Client: The target is a cupin from Natrinema: MRYSVVDPGDLERVDERPCDLRRLSDAAGMENVAINRFDAEPGEQLPLAYHSHETQEEVFVVLSGTLHVETPDEEFTVPQGSLFAVEPGAPQRAYNPDDADDSVSVIAVGAPAVDGDAVPYEPEE

The starting antibody Fv, with each chain numbered sequentially, is: VH: QVQLVQSGAEVKKPGSSVKVSCKASGGIYFGIIASWVRQAPGQGLEWMGGIIIVDKKPNYAQKFQGRVTITADESSAYMELSSLRSEDTAVYYCATDIETDYGPSRFYWGQGTLVTVSS VL: DIQMTQSPSTLSASVGDRVTITCRASQNIYKYVAWYQQKPGKAPNLLIYKASNLETGVPSRFSGSGSGTEFTLTISSLQPDDLATYYCQQYNSGRTFGQGTKVEVK

Folding the sequences together gives this model.
């Protein structure tokens, strides 16, 4: 397969996730990047847990709504059209707050595409 | 790594309920997703359902919808199966996936709990 | 629910033989398959995840392949310690195990 178009609407929602996740890069047969579509309603978070990646760089591209990102040092707000970048080793938790007016839609890209790279982070305090 | 310790064997009568517990030993975390899998004598593995620890949102296999309730706290998960019948005699395993985001769904397993349903 | 049809049900082979176990999914599950080994009286152990990734500590004689609807677990050179029942599991939508393959060493 040299070329493909993947429509998130043609994919089933991944079970056992805190929000709506569609696995785009795997559906496209890509091996070097992980690309996922997330749609989070108010109160939902994107990850299963607050975490960091050991080797993977990760970016979140906000397609609609406003993404909030908790980190050990500060909270970030990422508006539609903006990108949030995470270096390996940096803990974060991306989410849509309970009091949000709208859902948030995000494309997450991770490179290299590695399995088992995420490490849970437990915040003190 | 994570070790899961389950409650002891139980003998139950048809029509009753059983609640099996599973505790992560030595850990503050129980993992990210807690799942329950059963195995009847001489039979294969059967996934019953699971729960996302962060939001306590359960997901149940269709076969068990309405009879199973899965709950969790900070270090433990619980599975309650109601309206027991002899076909529910099985070893019940808890399992957890300690990988987060984009990782595989991998189970680390408890030792199993034998539940015998007989009149 | 996605059905996983595993074959063969029982397999008998000599030490050193190449062993192949297959699973067929009732619909496309991309690469979301895991393989487990279960020895008598024990909980299952993970061997392979996402169709082809070897879990840490698993001997390199185990390998997995496949995508879409057909998946294979291969043991390149069967050892006495490989006496067990092997299960595939899909995790694309819910979780479903195959019926299992009991491997006996001649």

Consultant: Every structure and binding effect here comes from computation rather than measurement.

Client: Heavy Ile32 rests against target Leu48, and light Gly94 makes a backbone hydrogen bond to target Asp15. Assume heavy Ile32Val + light Gly94Arg are introduced. Is binding predicted to drop?

Consultant: No, it's predicted to rise, making this candidate the current lead. Both contacts survive, while heavy Val54 gains target Pro18 and heavy Thr100 gains target Ala49 and His51. The smaller valine may let neighboring loops settle closer, but neither swap can be credited alone.

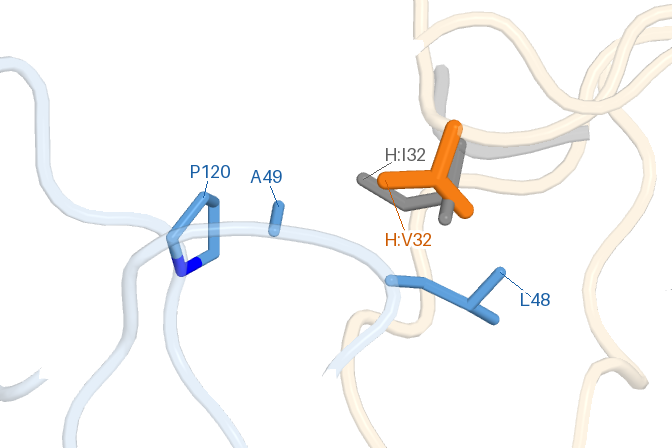
Heavy Ile32Val near target Leu48, Ala49 and Pro120, with the old side chain gray, the new one orange and target residues blue. Here and below, any dashes link polar atoms that lie close in one sampled model; the description keeps to bonds found in a majority of the models.

Client: Heavy Glu99, in CDR-H3, lies against target Gly116. Is predicted binding preserved, improved or reduced following Glu99Asp?

Consultant: Improved, so the swap carries forward. Aspartate hydrogen-bonds to that glycine's backbone; the shorter side chain probably positions the same charge more favorably.

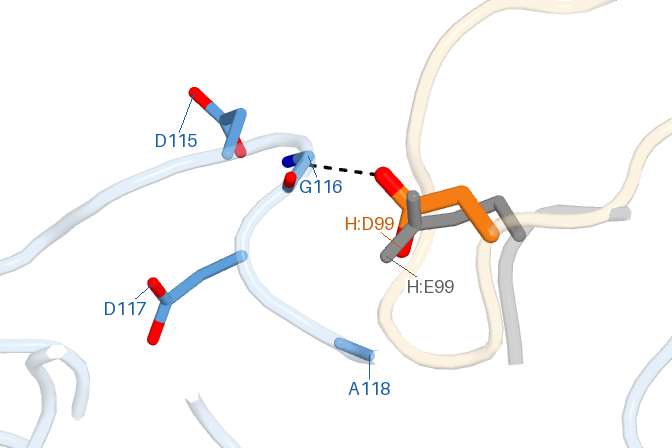
Heavy Glu99Asp beside target Asp115 through Ala118.

Client: Light Tyr32 packs against and hydrogen-bonds to target Arg23 and Asp26. Would Tyr32Trp be a predicted gain or loss?

Consultant: A large loss. Tryptophan retains the packing and the Asp26 bond, but not the Arg23 bond. Tyrosine's hydroxyl both donates and accepts, which likely suits this charged pair better than a bulkier, donor-only ring.

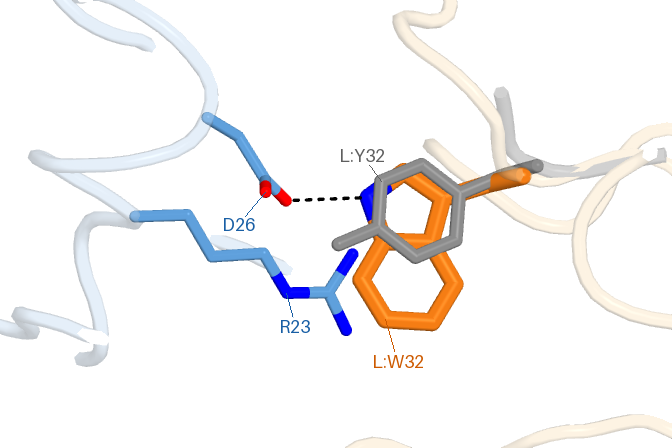
Light Tyr32Trp with target Arg23 and Asp26.

Client: Heavy Ile33 contacts target Glu16 and Leu48, and heavy Asp99 bonds to target Gly116. With Ile33Val + Asp99Glu, would predicted binding suffer?

Consultant: Yes, badly. Glutamate keeps the backbone bond, but valine has no stable contact, and heavy Lys57 loses its salt bridge to target Glu44. Valine may be too short, though this candidate also undoes the helpful swap at 99.

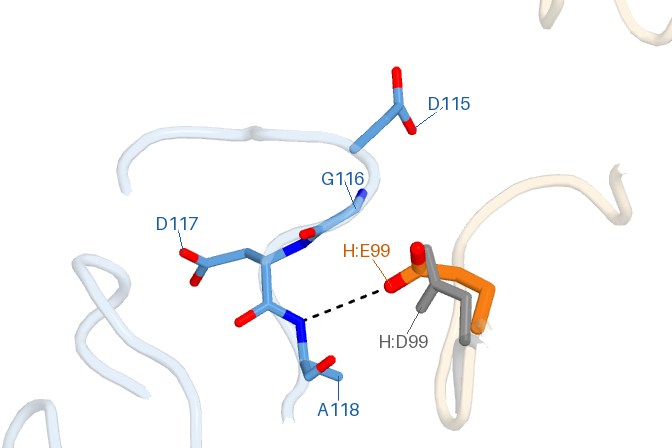
Heavy Asp99Glu beside target Asp115 through Ala118.

Client: Assume heavy Ile33His alone, at that same contact with target Glu16 and Leu48. Is binding predicted to drop?

Consultant: Yes, it's predicted to drop. Histidine hydrogen-bonds to Glu16 but leaves Leu48, and heavy Thr100 loses target His51. The polar bond apparently cannot replace the hydrophobic fit.

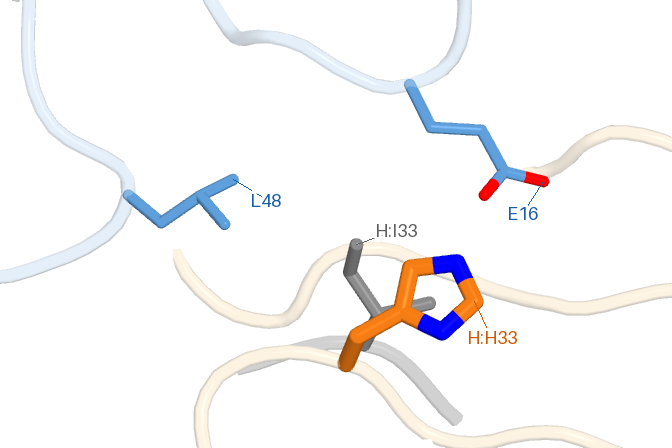
Heavy Ile33His with target Glu16 and Leu48.

Client: Heavy Tyr102 lies against target Arg17 and Arg23, hydrogen-bonding to the latter. Is predicted binding preserved, improved or reduced following Tyr102Gln?

Consultant: Roughly preserved, and the current lead stays. Glutamine only grazes target Arg23 and Asn36, so the ring's contacts seem dispensable.

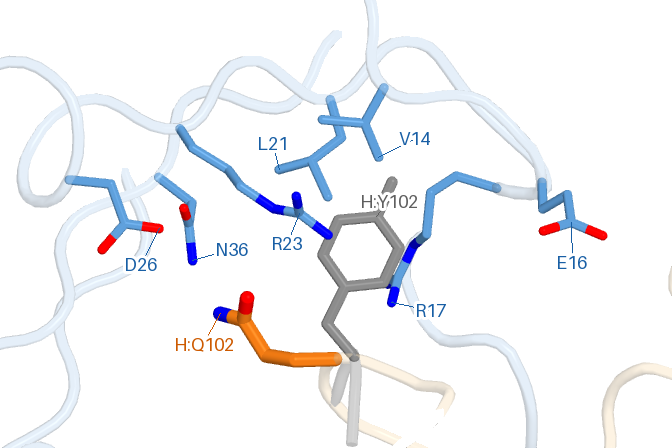
Heavy Tyr102Gln near target Arg17, Arg23 and Asn36.

Client: Heavy Thr100 sits against target Ala49 and His51, and light framework Tyr49 against target Asp115. Would heavy Thr100Pro + light Tyr49Phe be a predicted gain or loss?

Consultant: A loss. The antibody shifts, proline meets target Arg23 instead, and phenylalanine hardly reaches Asp115. Proline may reshape the loop, though the missing tyrosine hydroxyl could also matter.

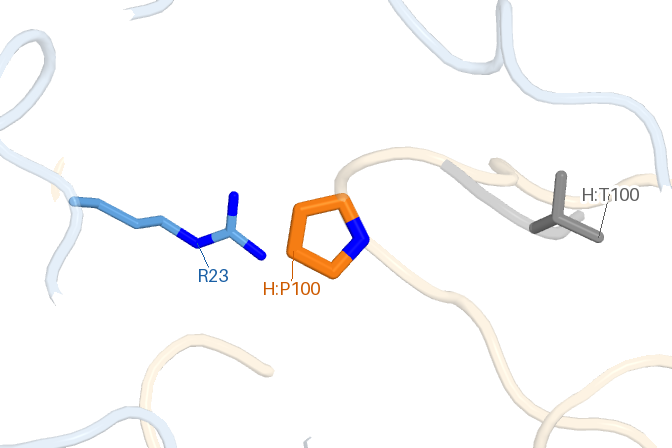
Heavy Thr100Pro near target Arg23, with the earlier binder overlaid on the new pose.

Client: Heavy Gly50 just brushes target Glu16. If Gly50Asn + Thr100Met were made in the heavy chain, replacing the threonine against target Ala49 and His51, would predicted binding suffer?

Consultant: Yes, it would. Asparagine adds little, and methionine leaves the threonine's site, merely skimming target Arg23, Asp115 and Gly116. Losing that compact fit is a plausible cause, despite a new salt bridge from heavy Asp101 to target Arg17.

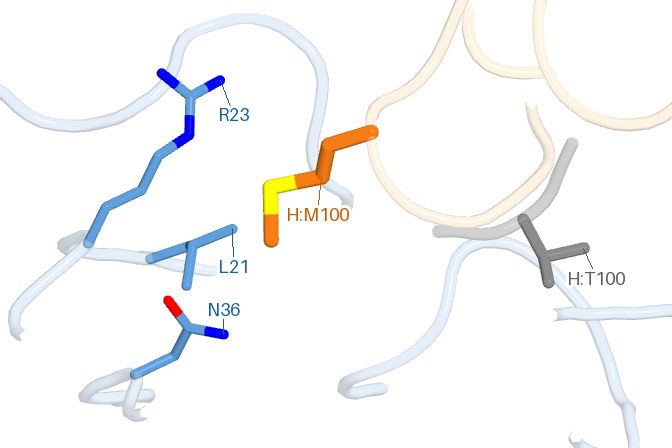
Heavy Thr100Met near target Leu21, Arg23 and Asn36, with the earlier binder overlaid on the new pose.

Client: Heavy Val54 nestles against target Pro18 and Gln45, while heavy Gly50 scarcely meets target Glu16. Assume Gly50Tyr + Val54Tyr. Is binding predicted to drop?

Consultant: Yes, sharply. Tyr50 hydrogen-bonds to target Asp15 and the Glu16 backbone, and Tyr54 trades Pro18 for target Arg93. But the pose moves, and heavy Ile52 loses Glu16. Two large rings probably overfill this part of CDR-H2.

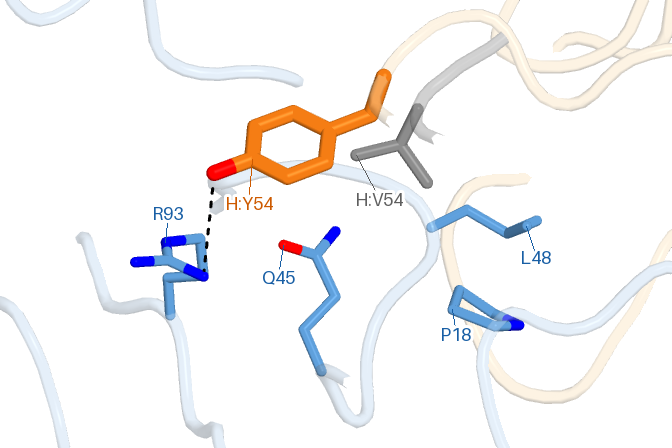
Heavy Val54Tyr with target Pro18, Gln45, Leu48 and Arg93.

Client: Light Ser93 hydrogen-bonds to target Asp15, and heavy Ile33 touches target Glu16 and Leu48. Is predicted binding preserved, improved or reduced following heavy Ile33Leu + light Ser93Leu?

Consultant: Reduced. Heavy Leu33 keeps both contacts, but light Leu93 cannot hydrogen-bond through its side chain and only brushes target Glu12, Arg13 and Asp15. A greasy group likely suits that charged loop poorly, though the shape change at 33 may contribute.

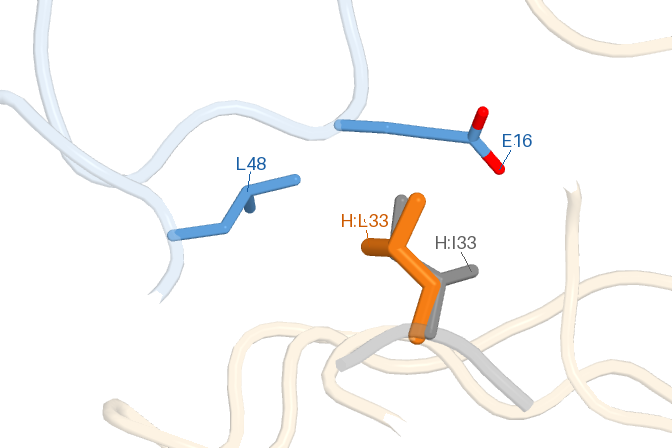
Heavy Ile33Leu with target Glu16 and Leu48.

Client: Heavy Val54 covers target Pro18 and Gln45, and heavy Thr100 covers target Ala49 and His51. Would Val54Ile + Thr100Asp be a predicted gain or loss?

Consultant: A loss. Isoleucine makes only glancing contacts, and aspartate moves to target Leu48. Both original fits loosen, and placing a charge against leucine is probably costly.

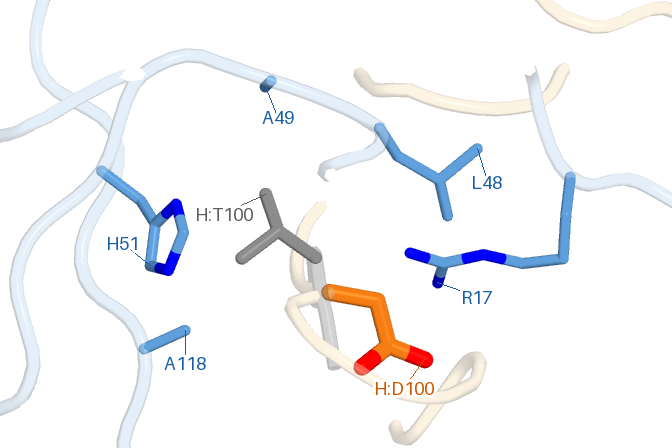
Heavy Thr100Asp near target Leu48, Ala49 and His51.

Client: Heavy Val32 touches target Leu48, and heavy Ile52 lies along target Glu16 and Arg17. With Val32Met + Ile52Trp, would predicted binding suffer?

Consultant: Yes, severely. No reliable binding arrangement emerges, so there are no new contacts to interpret. Crowding by the larger side chains is only a guess.

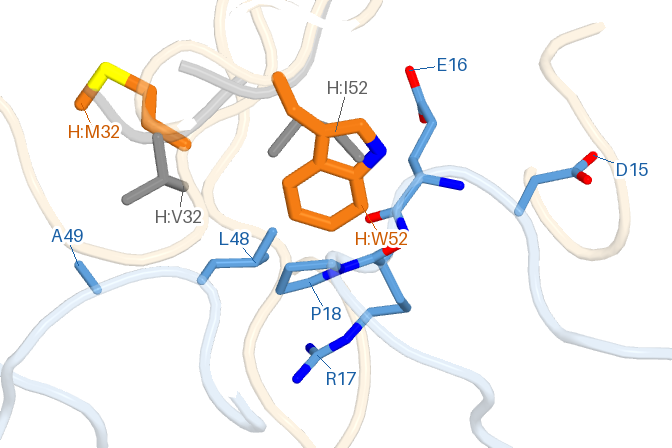
Heavy Val32Met + Ile52Trp overlaid on the earlier design's pose, near target Glu16, Arg17 and Leu48.

Client: Light Arg94 bonds through its backbone to target Asp15, and heavy Val54 meets target Pro18 and Gln45. Assume heavy Val54Ile + light Arg94Gly. Is binding predicted to drop?

Consultant: Yes, it's predicted to drop. Glycine keeps the backbone bond but removes a positive charge near an acidic loop. Isoleucine retains only Gln45, and heavy Asp55 also loses Pro18. Either swap could be responsible.

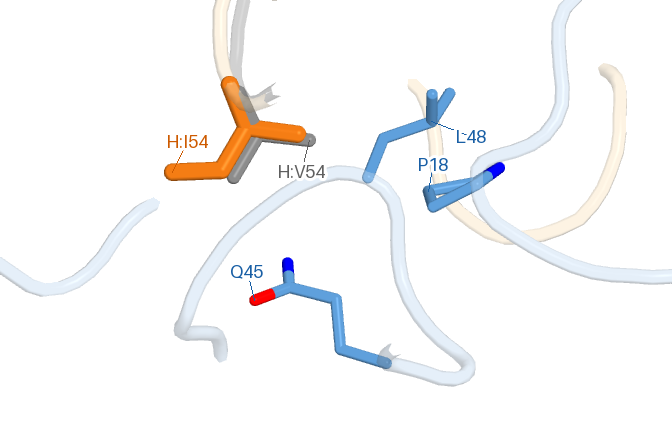
Heavy Val54Ile with target Pro18, Gln45 and Leu48.

Client: In CDR-L3, light Asn92 hydrogen-bonds to target Arg23, and light Ser93 to target Asp15. Is predicted binding preserved, improved or reduced following Asn92Tyr + Ser93Gln?

Consultant: Improved, and this candidate becomes the current lead. Tyr92 packs against Arg23 and holds it by a backbone hydrogen bond. Gln93 bonds to target Glu12 and the backbones of target Arg13 and Asp15, while light Arg94 trades its backbone bond for a salt bridge to Asp15. The broader network likely explains the pair's gain.

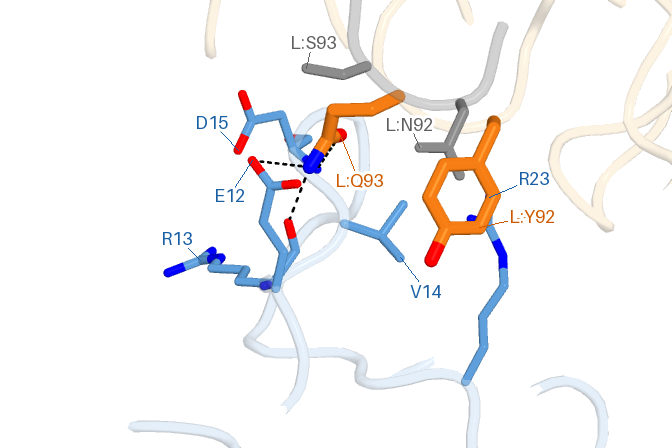
Light Asn92Tyr + Ser93Gln with target Glu12 through Asp15 and Arg23.

Client: Light Tyr92 now holds target Arg23, and light Gln93 spans target Glu12, Arg13 and Asp15. Would Tyr92Asp + Gln93Arg be a predicted gain or loss?

Consultant: A loss. Asp92 forms a salt bridge with Arg23, and Arg93 with Glu12, but the tyrosine packing and glutamine's backbone bonds disappear. Exposed charge pairs compete with water and apparently don't compensate.

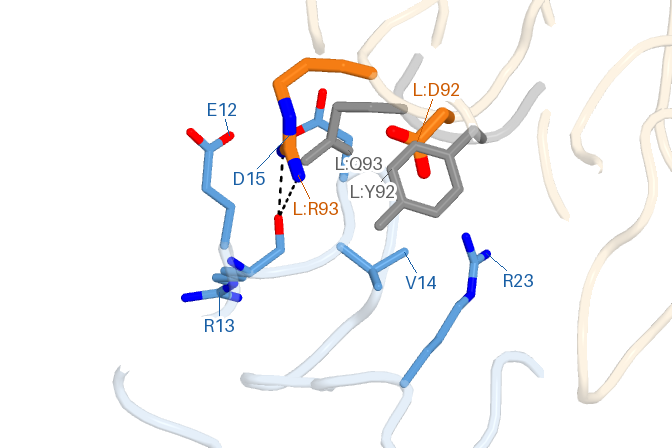
Light Tyr92Asp + Gln93Arg with target Glu12 through Asp15 and Arg23.

Client: Which design is best overall?

Consultant: The one carrying heavy Ile32Val + Glu99Asp and light Asn92Tyr + Ser93Gln + Gly94Arg. It is predicted to bind far better than the start, with a confidently modelled interface: VH: QVQLVQSGAEVKKPGSSVKVSCKASGGIYFGVIASWVRQAPGQGLEWMGGIIIVDKKPNYAQKFQGRVTITADESSAYMELSSLRSEDTAVYYCATDIDTDYGPSRFYWGQGTLVTVSS VL: DIQMTQSPSTLSASVGDRVTITCRASQNIYKYVAWYQQKPGKAPNLLIYKASNLETGVPSRFSGSGSGTEFTLTISSLQPDDLATYYCQQYYQRRTFGQGTKVEVK

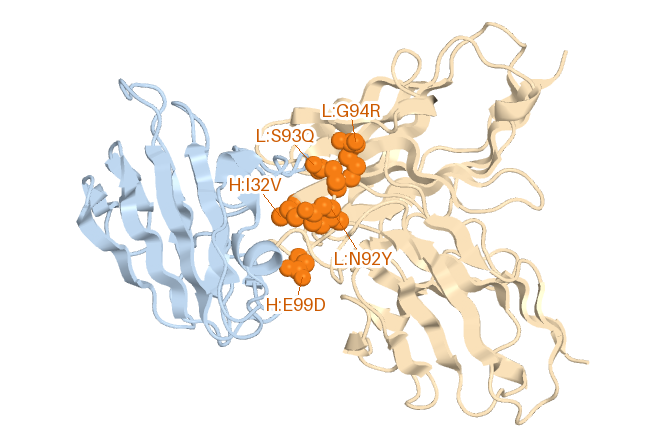
The final complex, with the target pale blue, the binder pale orange and changed side chains as orange spheres.

Client: What does this target want from a binder?

Consultant: On the heavy chain, the predictions favor compact side chains: Val32 and Ile33 against target Leu48, Ile52 along target Glu16 and Arg17, Val54 at target Pro18 and Gln45, and Thr100 at target Ala49 and His51. They prefer aspartate to glutamate at 99, although its Gly116 bond is absent from the final model. Position 102 tolerates glutamine.

On the light chain, they favor Tyr32 at target Arg23 and Asp26, Tyr92 at Arg23, and a neutral hydrogen-bonding Gln93 along target Glu12 to Asp15. Positive Arg94, Arg95 and Lys50 pair with target Asp15, Glu16 and Asp115, respectively.

They argue against bulky rings in CDR-H2, tryptophan at light 32, replacing heavy Ile33 or Thr100, and trading packing and backbone bonds for salt bridges. Much of this rests on paired swaps, so individual preferences remain tentative.